# Side-chain mutations in a minibinder against a PadR N-terminal domain

The target was the transcription regulator PadR N-terminal domain-containing protein from Candidatus Aminicenantes bacterium.

Target sequence: MRREMTYLSRIEEILLLAIWKLKENAYGIAIRRQVEKDTGISWLSEAIYAPLSRLKDKGYVTSIKAQRSTEKGGRPRIYYQLSPSGLGKLASLQKVNQSLWEGVPDLKKAAENG

Starting binder, the first template: MPRLTPREKRERFREGLRAAYPDMPDEELEELAWYVRAAISDKRGVPISSFFSRSVSSSEALAALKEFVPPDSPEEKIRALADELEEVIAQ

In silico complex, binder last:
Amino acid sequence: MRREMTYLSRIEEILLLAIWKLKENAYGIAIRRQVEKDTGISWLSEAIYAPLSRLKDKGYVTSIKAQRSTEKGGRPRIYYQLSPSGLGKLASLQKVNQSLWEGVPDLKKAAENG
Amino acid sequence: MPRLTPREKRERFREGLRAAYPDMPDEELEELAWYVRAAISDKRGVPISSFFSRSVSSSEALAALKEFVPPDSPEEKIRALADELEEVIAQ
């Protein structure tokens, strides 16, 4: 009997969220930019693309090759989407995170009072 | 005589793409480099992390490049790049 919940690494969770936020526009560069926006950290390409490949191998994302730019000199890109299991996984993690933080006050104020 | 490390091969791979596309922005070049590696690794059924520890043929490189380079790239440029990538990876 299999556990229903398998935890993702932090970067994998961040990537699934970025893909969800980007909707139909989730290609490599856009995903990297969204992650940098969400975390405030500049990431090397390998630190983004390698976990994306692992998420695809786990079945949490799917991808298609498409050329959606009409710009001169545009090239095909790989666009990522959450699979049904990826969305379900993200929804389950959202619940776990909400539960983990329940009852935790504003930690900045707690640190000032301690 | 000294063999290149995977890191050195990655740099040479990127340099080859840069030479072929001197005006391509850095992040576009990085995305293209990843697409080429991913396409070849997927077709082989191996992890992309092992890409630089394996040889790659010019025909594999050519097929992957044709999928992702700007469509107006001259055929001879793509073929020359594919040959260069085979040579670099073989070091």

Every structure and every binding effect described here was computed, and none was measured.

## The end of helix 4

The first step carried the mutation V69P, in the loop that follows helix 4 of the binder. In the template, V69 made only marginal contact with R75 and P76 of the target. The predicted effect was neutral, and the template was kept. P69 sat more firmly against the target's P76, and the neighbouring binder residue E67 added contact with the target's K65. Both V and P are small and nonpolar, which may be why the exchange mattered so little at this edge.

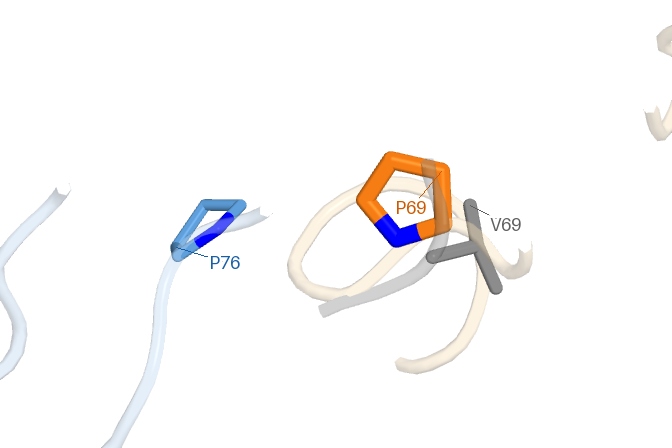
Close-up of V69P, with the old side chain in gray, the new one in orange and the target's P76 in blue. Dashes in these pictures mark polar contacts in a single prediction; the text counts only contacts that most of the models share.

## The acidic side of helix 2

The next step was E28L, on binder helix 2. E28 lay against the target's I29, formed salt bridges with the target's R75 and R77, and made a hydrogen bond to R75 through its own backbone. The mutant ranked far lower, and the template was unchanged. The prediction no longer placed the binder with confidence, so no new contacts can be described for L28. A likely reason is the loss of negative charge opposite two arginines, which a leucine cannot pair with.

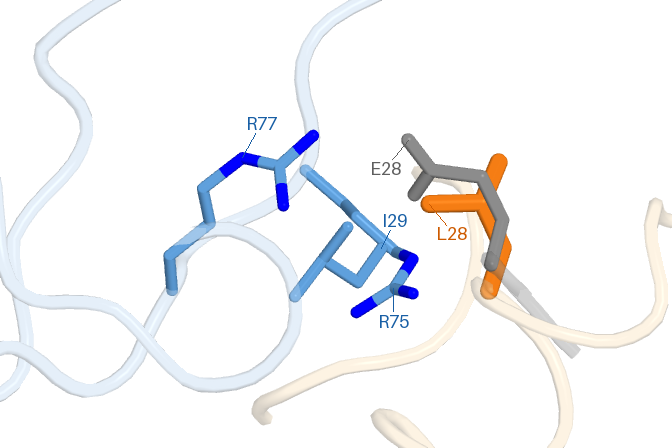
Close-up of E28L, with the target's I29, R75 and R77.

The following step combined E28M with E67L. The template's E28 had the contacts just described, while E67, on helix 4, held a salt bridge with the target's K65. The modelled interaction became much weaker, and neither mutation was carried forward. Again the binder had no reliable placement. Two acids facing basic target residues were removed together, so the loss cannot be assigned to either one, although the result at position 28 agrees with that of E28L.

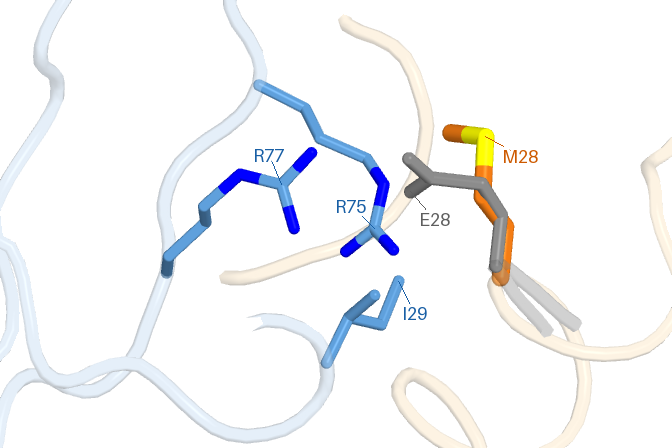
Close-up of E28M, with the target's I29, R75 and R77.

## The middle of helix 2

W34Y and A38L were then introduced together, one helical turn apart on helix 2. W34 rested on Y49 and A50 of the target, whereas A38 had no steady partner there. Predicted affinity rose, and the double mutant became the template. Y34 kept its contact with Y49 and gained a hydrogen bond to the target's S53, while L38 came just within reach of S53, I78 and Y80. The smaller, more polar aromatic ring and the larger aliphatic side chain may both have helped, but this step does not separate them.

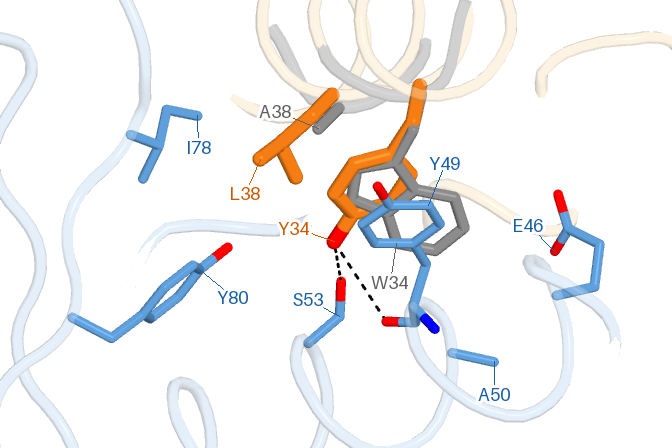
Close-up of W34Y and A38L, with the target's E46, Y49, A50, S53, I78 and Y80.

Y35D came next, on the same helix. Y35 had lain on the target's R77 and I78, and its side chain had hydrogen-bonded to the backbone of I78. The mutant was superior by the score, and D35 was carried forward. D35 formed a salt bridge with the target's R75 and still touched I78. Around it, three binder residues gained contacts: E31 with G28, L32 with R75 and L38 with Y80. The backbone hydrogen bond from E28 to R75 was lost. The most probable benefit is a negative charge placed beside a positive one.

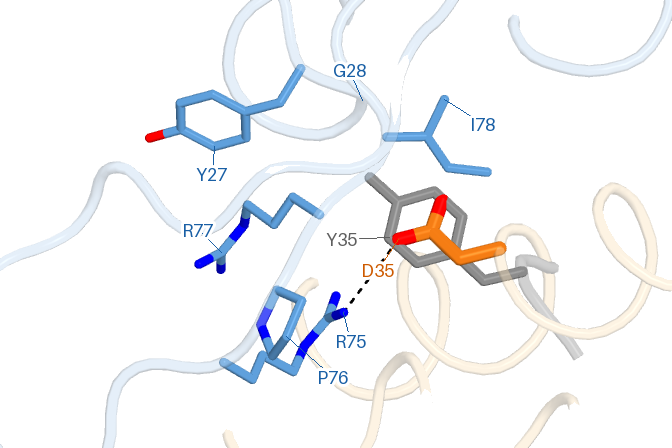
Close-up of Y35D, with the target's Y27, G28, R75, P76, R77 and I78.

The next step, Y34F, removed only a hydroxyl group from the new aromatic residue. In the current template, Y34 lay against the target's Y49 and no longer showed the hydrogen bond to S53. The score hardly moved, so Y34 stayed. F34 touched both Y49 and S53. The aromatic ring, which both residues share, probably supplied most of what this position contributed in that model.

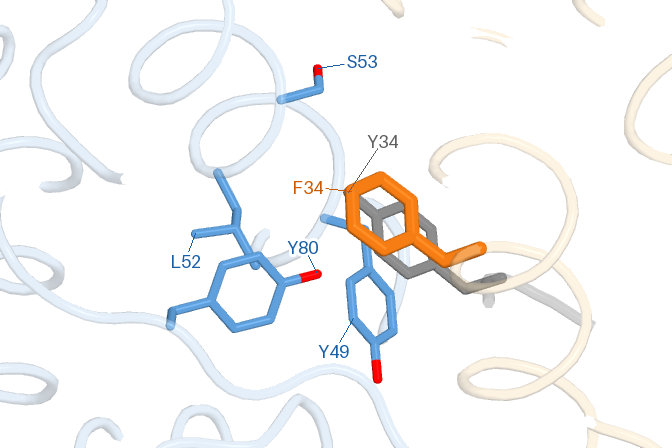
Close-up of Y34F, with the target's Y49, L52, S53 and Y80.

## Helix 1 and the start of helix 2

R10Q was on helix 1 of the binder, where R10 only grazed the target's E46. Predicted affinity was essentially level, and R10 was retained. Q10 formed a hydrogen bond to E46. An uncharged polar side chain thus gained a defined contact but gave up the positive charge near an acid, and these effects may have offset each other.

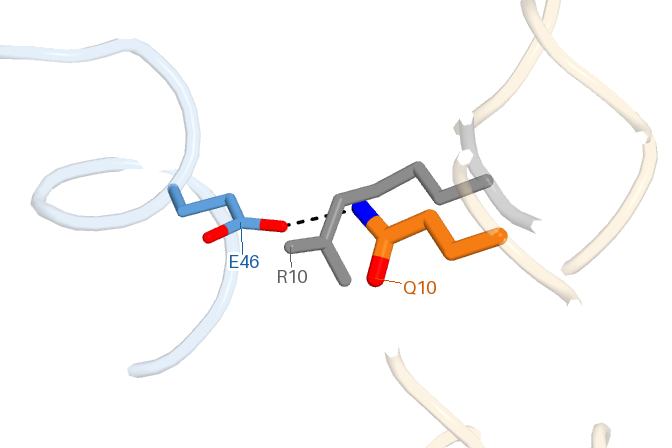
Close-up of R10Q, with the target's E46.

E27D shortened an acidic side chain near the start of helix 2. E27 lay against the target's I29 and formed a salt bridge with the target's R33. The mutant ranked level with the template, which was left as it was. D27 kept both contacts. The retained negative charge is the simplest explanation for the unchanged score.

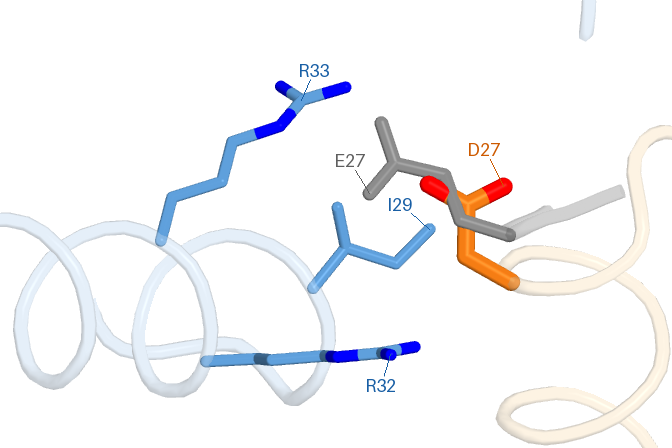
Close-up of E27D, with the target's I29, R32 and R33.

## Along the face of helix 2

L32F placed an aromatic ring where L32 had been in contact with the target's R75. It brought no appreciable change in the modelled interaction, and L32 remained. F32 also lay on R75, and the binder's P71, far away in sequence, gained contact with G73 and G74 of the target. The nonpolar contact with R75 seemingly tolerated a larger, flat side chain without profiting from it.

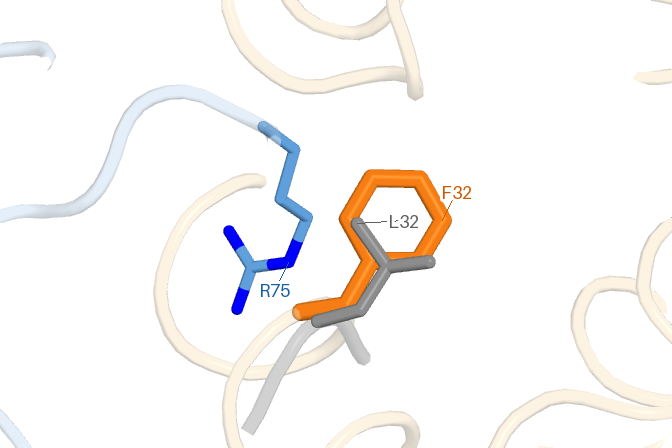
Close-up of L32F, with the target's R75.

E27R and Y34M were made together. E27 had its contact with I29 and its salt bridge with R33, and Y34 its contact with Y49, all on the target. The pair ranked lower, and neither mutation was kept. R27 still touched I29 but came close to the target's R32, a like charge, while forming a salt bridge with the target's E36. M34 stayed on Y49, and the binder's L38 exchanged its contact with Y80 for one with Y49. Reversing the charge at position 27 is a plausible cause, but the loss of the aromatic ring at 34 may have contributed.

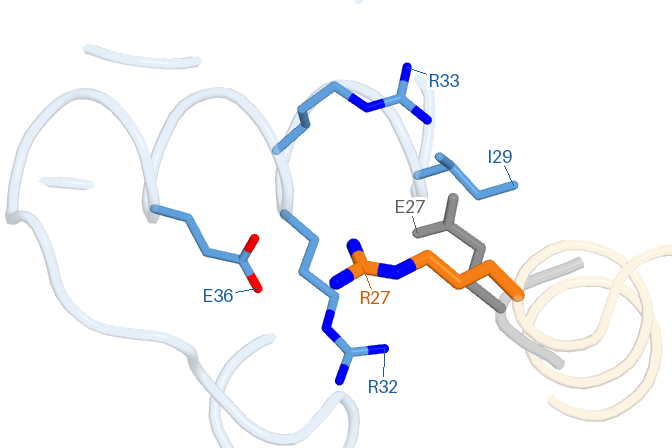
Close-up of E27R, with the target's I29, R32, R33 and E36.

E31Q replaced an acid with its neutral counterpart of similar size. E31 was among the most connected binder residues: its side chain hydrogen-bonded to the backbone of the target's G28 and I29, it lay against G28, I29 and R77, and it formed salt bridges with R75 and R77. The predicted effect was negative, and E31 was retained. Q31 kept its hydrogen bond to the backbone of I29, its contact with that residue and a hydrogen bond to R77, but had no contact with R75 or G28. Because size barely changed, the missing charge is the likeliest reason.

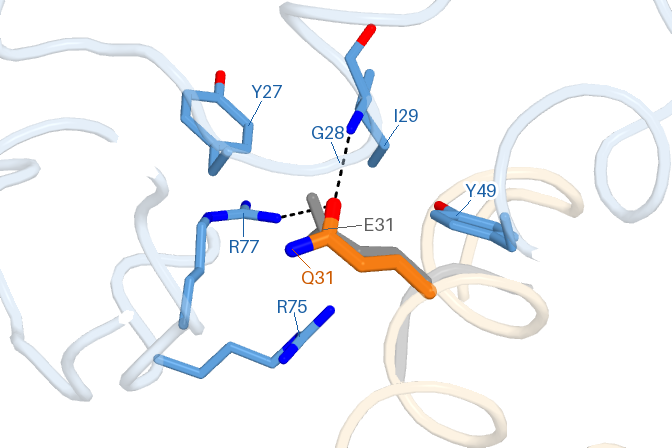
Close-up of E31Q, with the target's Y27, G28, I29, Y49, R75 and R77.

L32Y returned to the position in contact with the target's R75, this time with a ring that carries a hydroxyl group. By the score it was indistinguishable from the template, and L32 stayed in place. Y32 lay on R75 as L32 had. Together with L32F, this suggests that the position accepts leucine or an aromatic residue equally well.

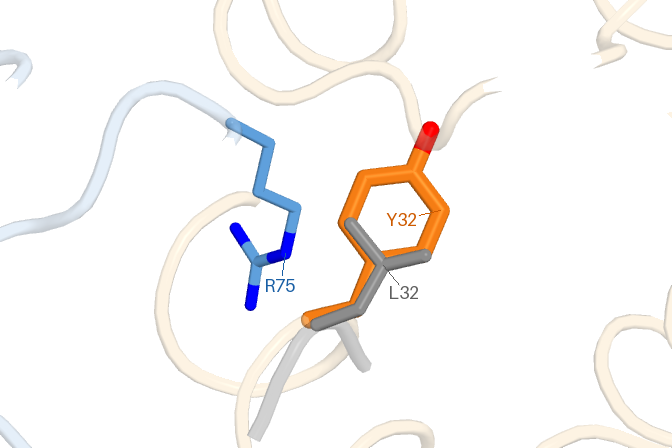
Close-up of L32Y, with the target's R75.

## F68 and its neighbour

F68R and V69W were combined at the end of helix 4. F68 touched K65, P76, R77 and I78 of the target and made a hydrogen bond to R75 through its backbone, while V69 was at the margin of R75 and P76. The double mutant was inferior by the score, and the template stood. R68 hydrogen-bonded to S63 and, backbone to backbone, to A66, and W69 lay on A66 and I78. Elsewhere, E28 regained its backbone hydrogen bond to R75 and Y34 gained contacts with L52 and S53, but D35 lost its salt bridge with R75, L32 its contact with R75, and L38 its contact with I78. A charged side chain probably replaced the nonpolar ring poorly, though the share due to W69 is unknown.

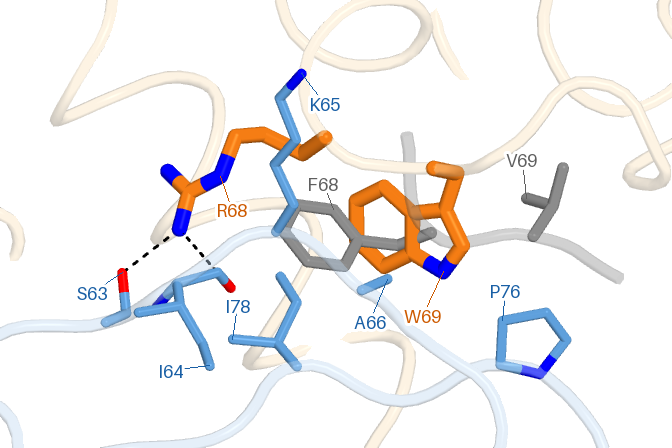
Close-up of F68R and V69W, the old binder laid onto the new pose, with the target's S63, I64, K65, A66, P76 and I78.

F68H then changed position 68 alone. The template's F68 had the same broad set of contacts, from K65 to I78, with its backbone bonded to R75. Predicted affinity fell, and F68 was kept. H68 touched only K65 and I78, and the backbone hydrogen bond was gone. Histidine is also a ring, so aromaticity by itself was evidently not enough; its greater polarity probably suited this nonpolar contact less well.

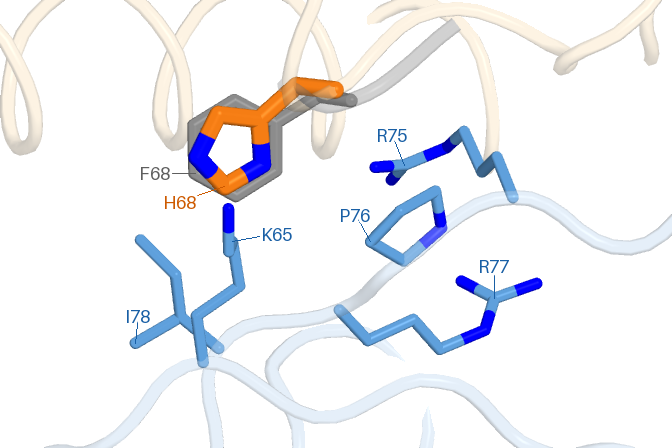
Close-up of F68H, with the target's K65, R75, P76, R77 and I78.

## Helix 1 and E27

P6Y was on helix 1, where P6 had no steady contact with the target. The predicted effect was close to nil, and P6 was retained. Y6 found no steady partner either, which fits a position outside the interface.

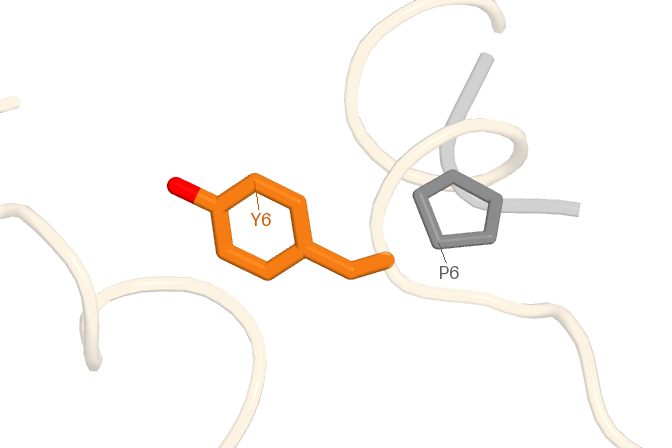
Close-up of P6Y, where no target residue is close enough to be drawn.

E27H was a single mutation of the acid that lay on the target's I29 and was paired with its R33. The modelled interaction weakened, and E27 stayed in the template. H27 still touched I29 but lacked the salt bridge, and the binder's L32 lost its contact with R75. The loss of negative charge near R33 is the probable reason, consistent with the neutral outcome of E27D.

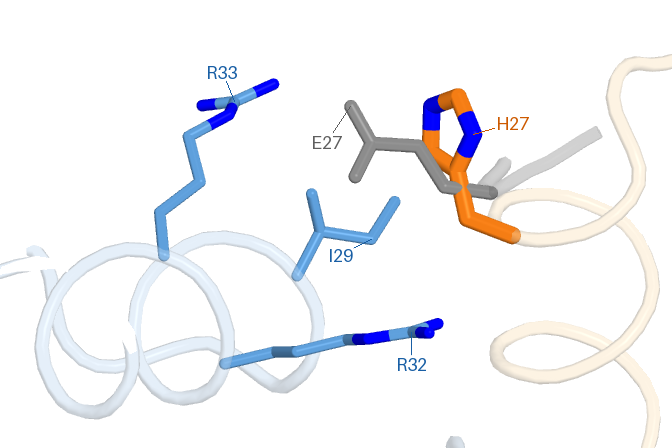
Close-up of E27H, with the target's I29, R32 and R33.

## Helix 3 and the end of helix 4

I48L exchanged two aliphatic side chains of equal size but different branching on helix 3. I48 lay against the target's S53. The mutant ranked higher, and L48 entered the template. L48 touched Y49 as well as S53, and the binder's Y34 gained both a hydrogen bond to and contact with the target's E46. The extra contacts may account for the gain, with the leucine shape apparently fitting this spot better.

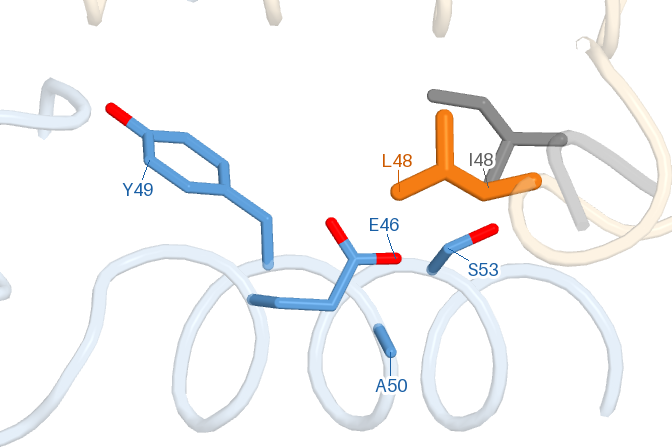
Close-up of I48L, with the target's E46, Y49, A50 and S53.

F68D put an acid at position 68, where F68 still spanned K65, P76, R77 and I78 and bonded to R75 through its backbone. The score went down, and F68 was kept. D68 formed a salt bridge with K65 but made none of the other contacts. E28 gained a backbone hydrogen bond to R75 and P70 came to rest on R75, while E31 lost contact with G28. One new charge pair presumably did not make up for the missing nonpolar ring.

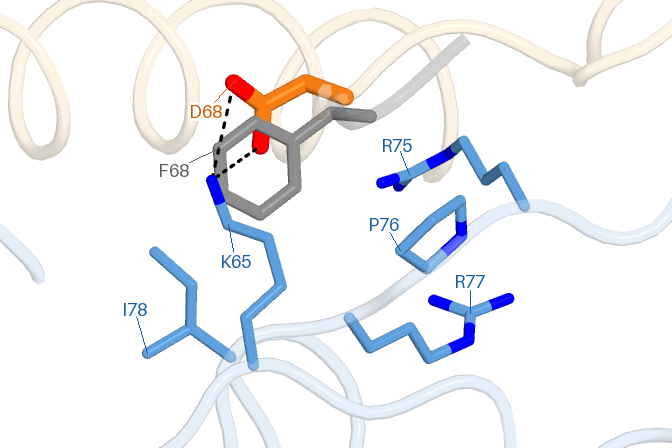
Close-up of F68D, with the target's K65, R75, P76, R77 and I78.

## The resulting interface

The best design overall was the template with W34Y, A38L, Y35D and I48L. It ranked far above the starting binder, and its modelled interface was confident.

Final design: MPRLTPREKRERFREGLRAAYPDMPDEELEELAYDVRLAISDKRGVPLSSFFSRSVSSSEALAALKEFVPPDSPEEKIRALADELEEVIAQ

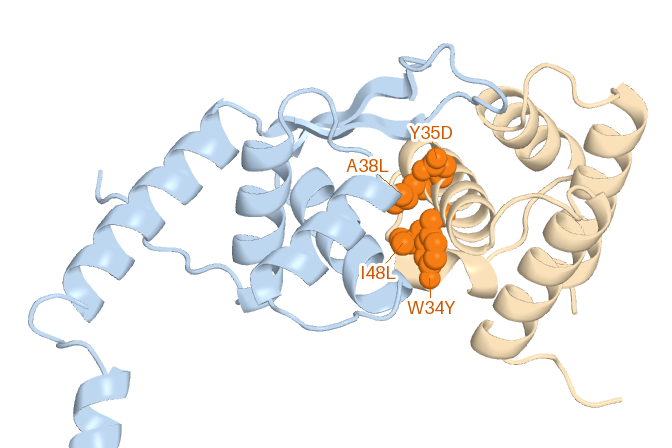
The whole final complex, with the target in pale blue, the binder in pale orange and the side chains that differ from the start as orange spheres.

## What this target wants from a binder

The predictions favor an acidic helix 2 facing the target's basic residues. Position 27 needs a negative charge near R33: glutamate and aspartate scored alike, histidine was worse, and arginine was worse in a pair with Y34M. E31 should stay an acid, since even glutamine cost predicted affinity. E28 appears to need its charge too, as leucine was very damaging and methionine equally so alongside E67L. Aspartate at 35, opposite R75, was preferred to tyrosine.

Position 68 wants phenylalanine, the nonpolar ring that reaches K65, P76, R77 and I78. Histidine and aspartate both lowered the score, as did arginine in combination with V69W, so polar or charged side chains are best avoided there.

At position 34, tyrosine and phenylalanine were equivalent when compared directly. The step from tryptophan to tyrosine was favorable only as tested with A38L, and the case against methionine is clouded by E27R. Leucine was preferred to isoleucine at 48, near Y49 and S53. Position 32 tolerated leucine, phenylalanine and tyrosine, while the single mutations at 6, 10 and 69 had little effect, so the predictions offer little reason to expect gains from similar changes there.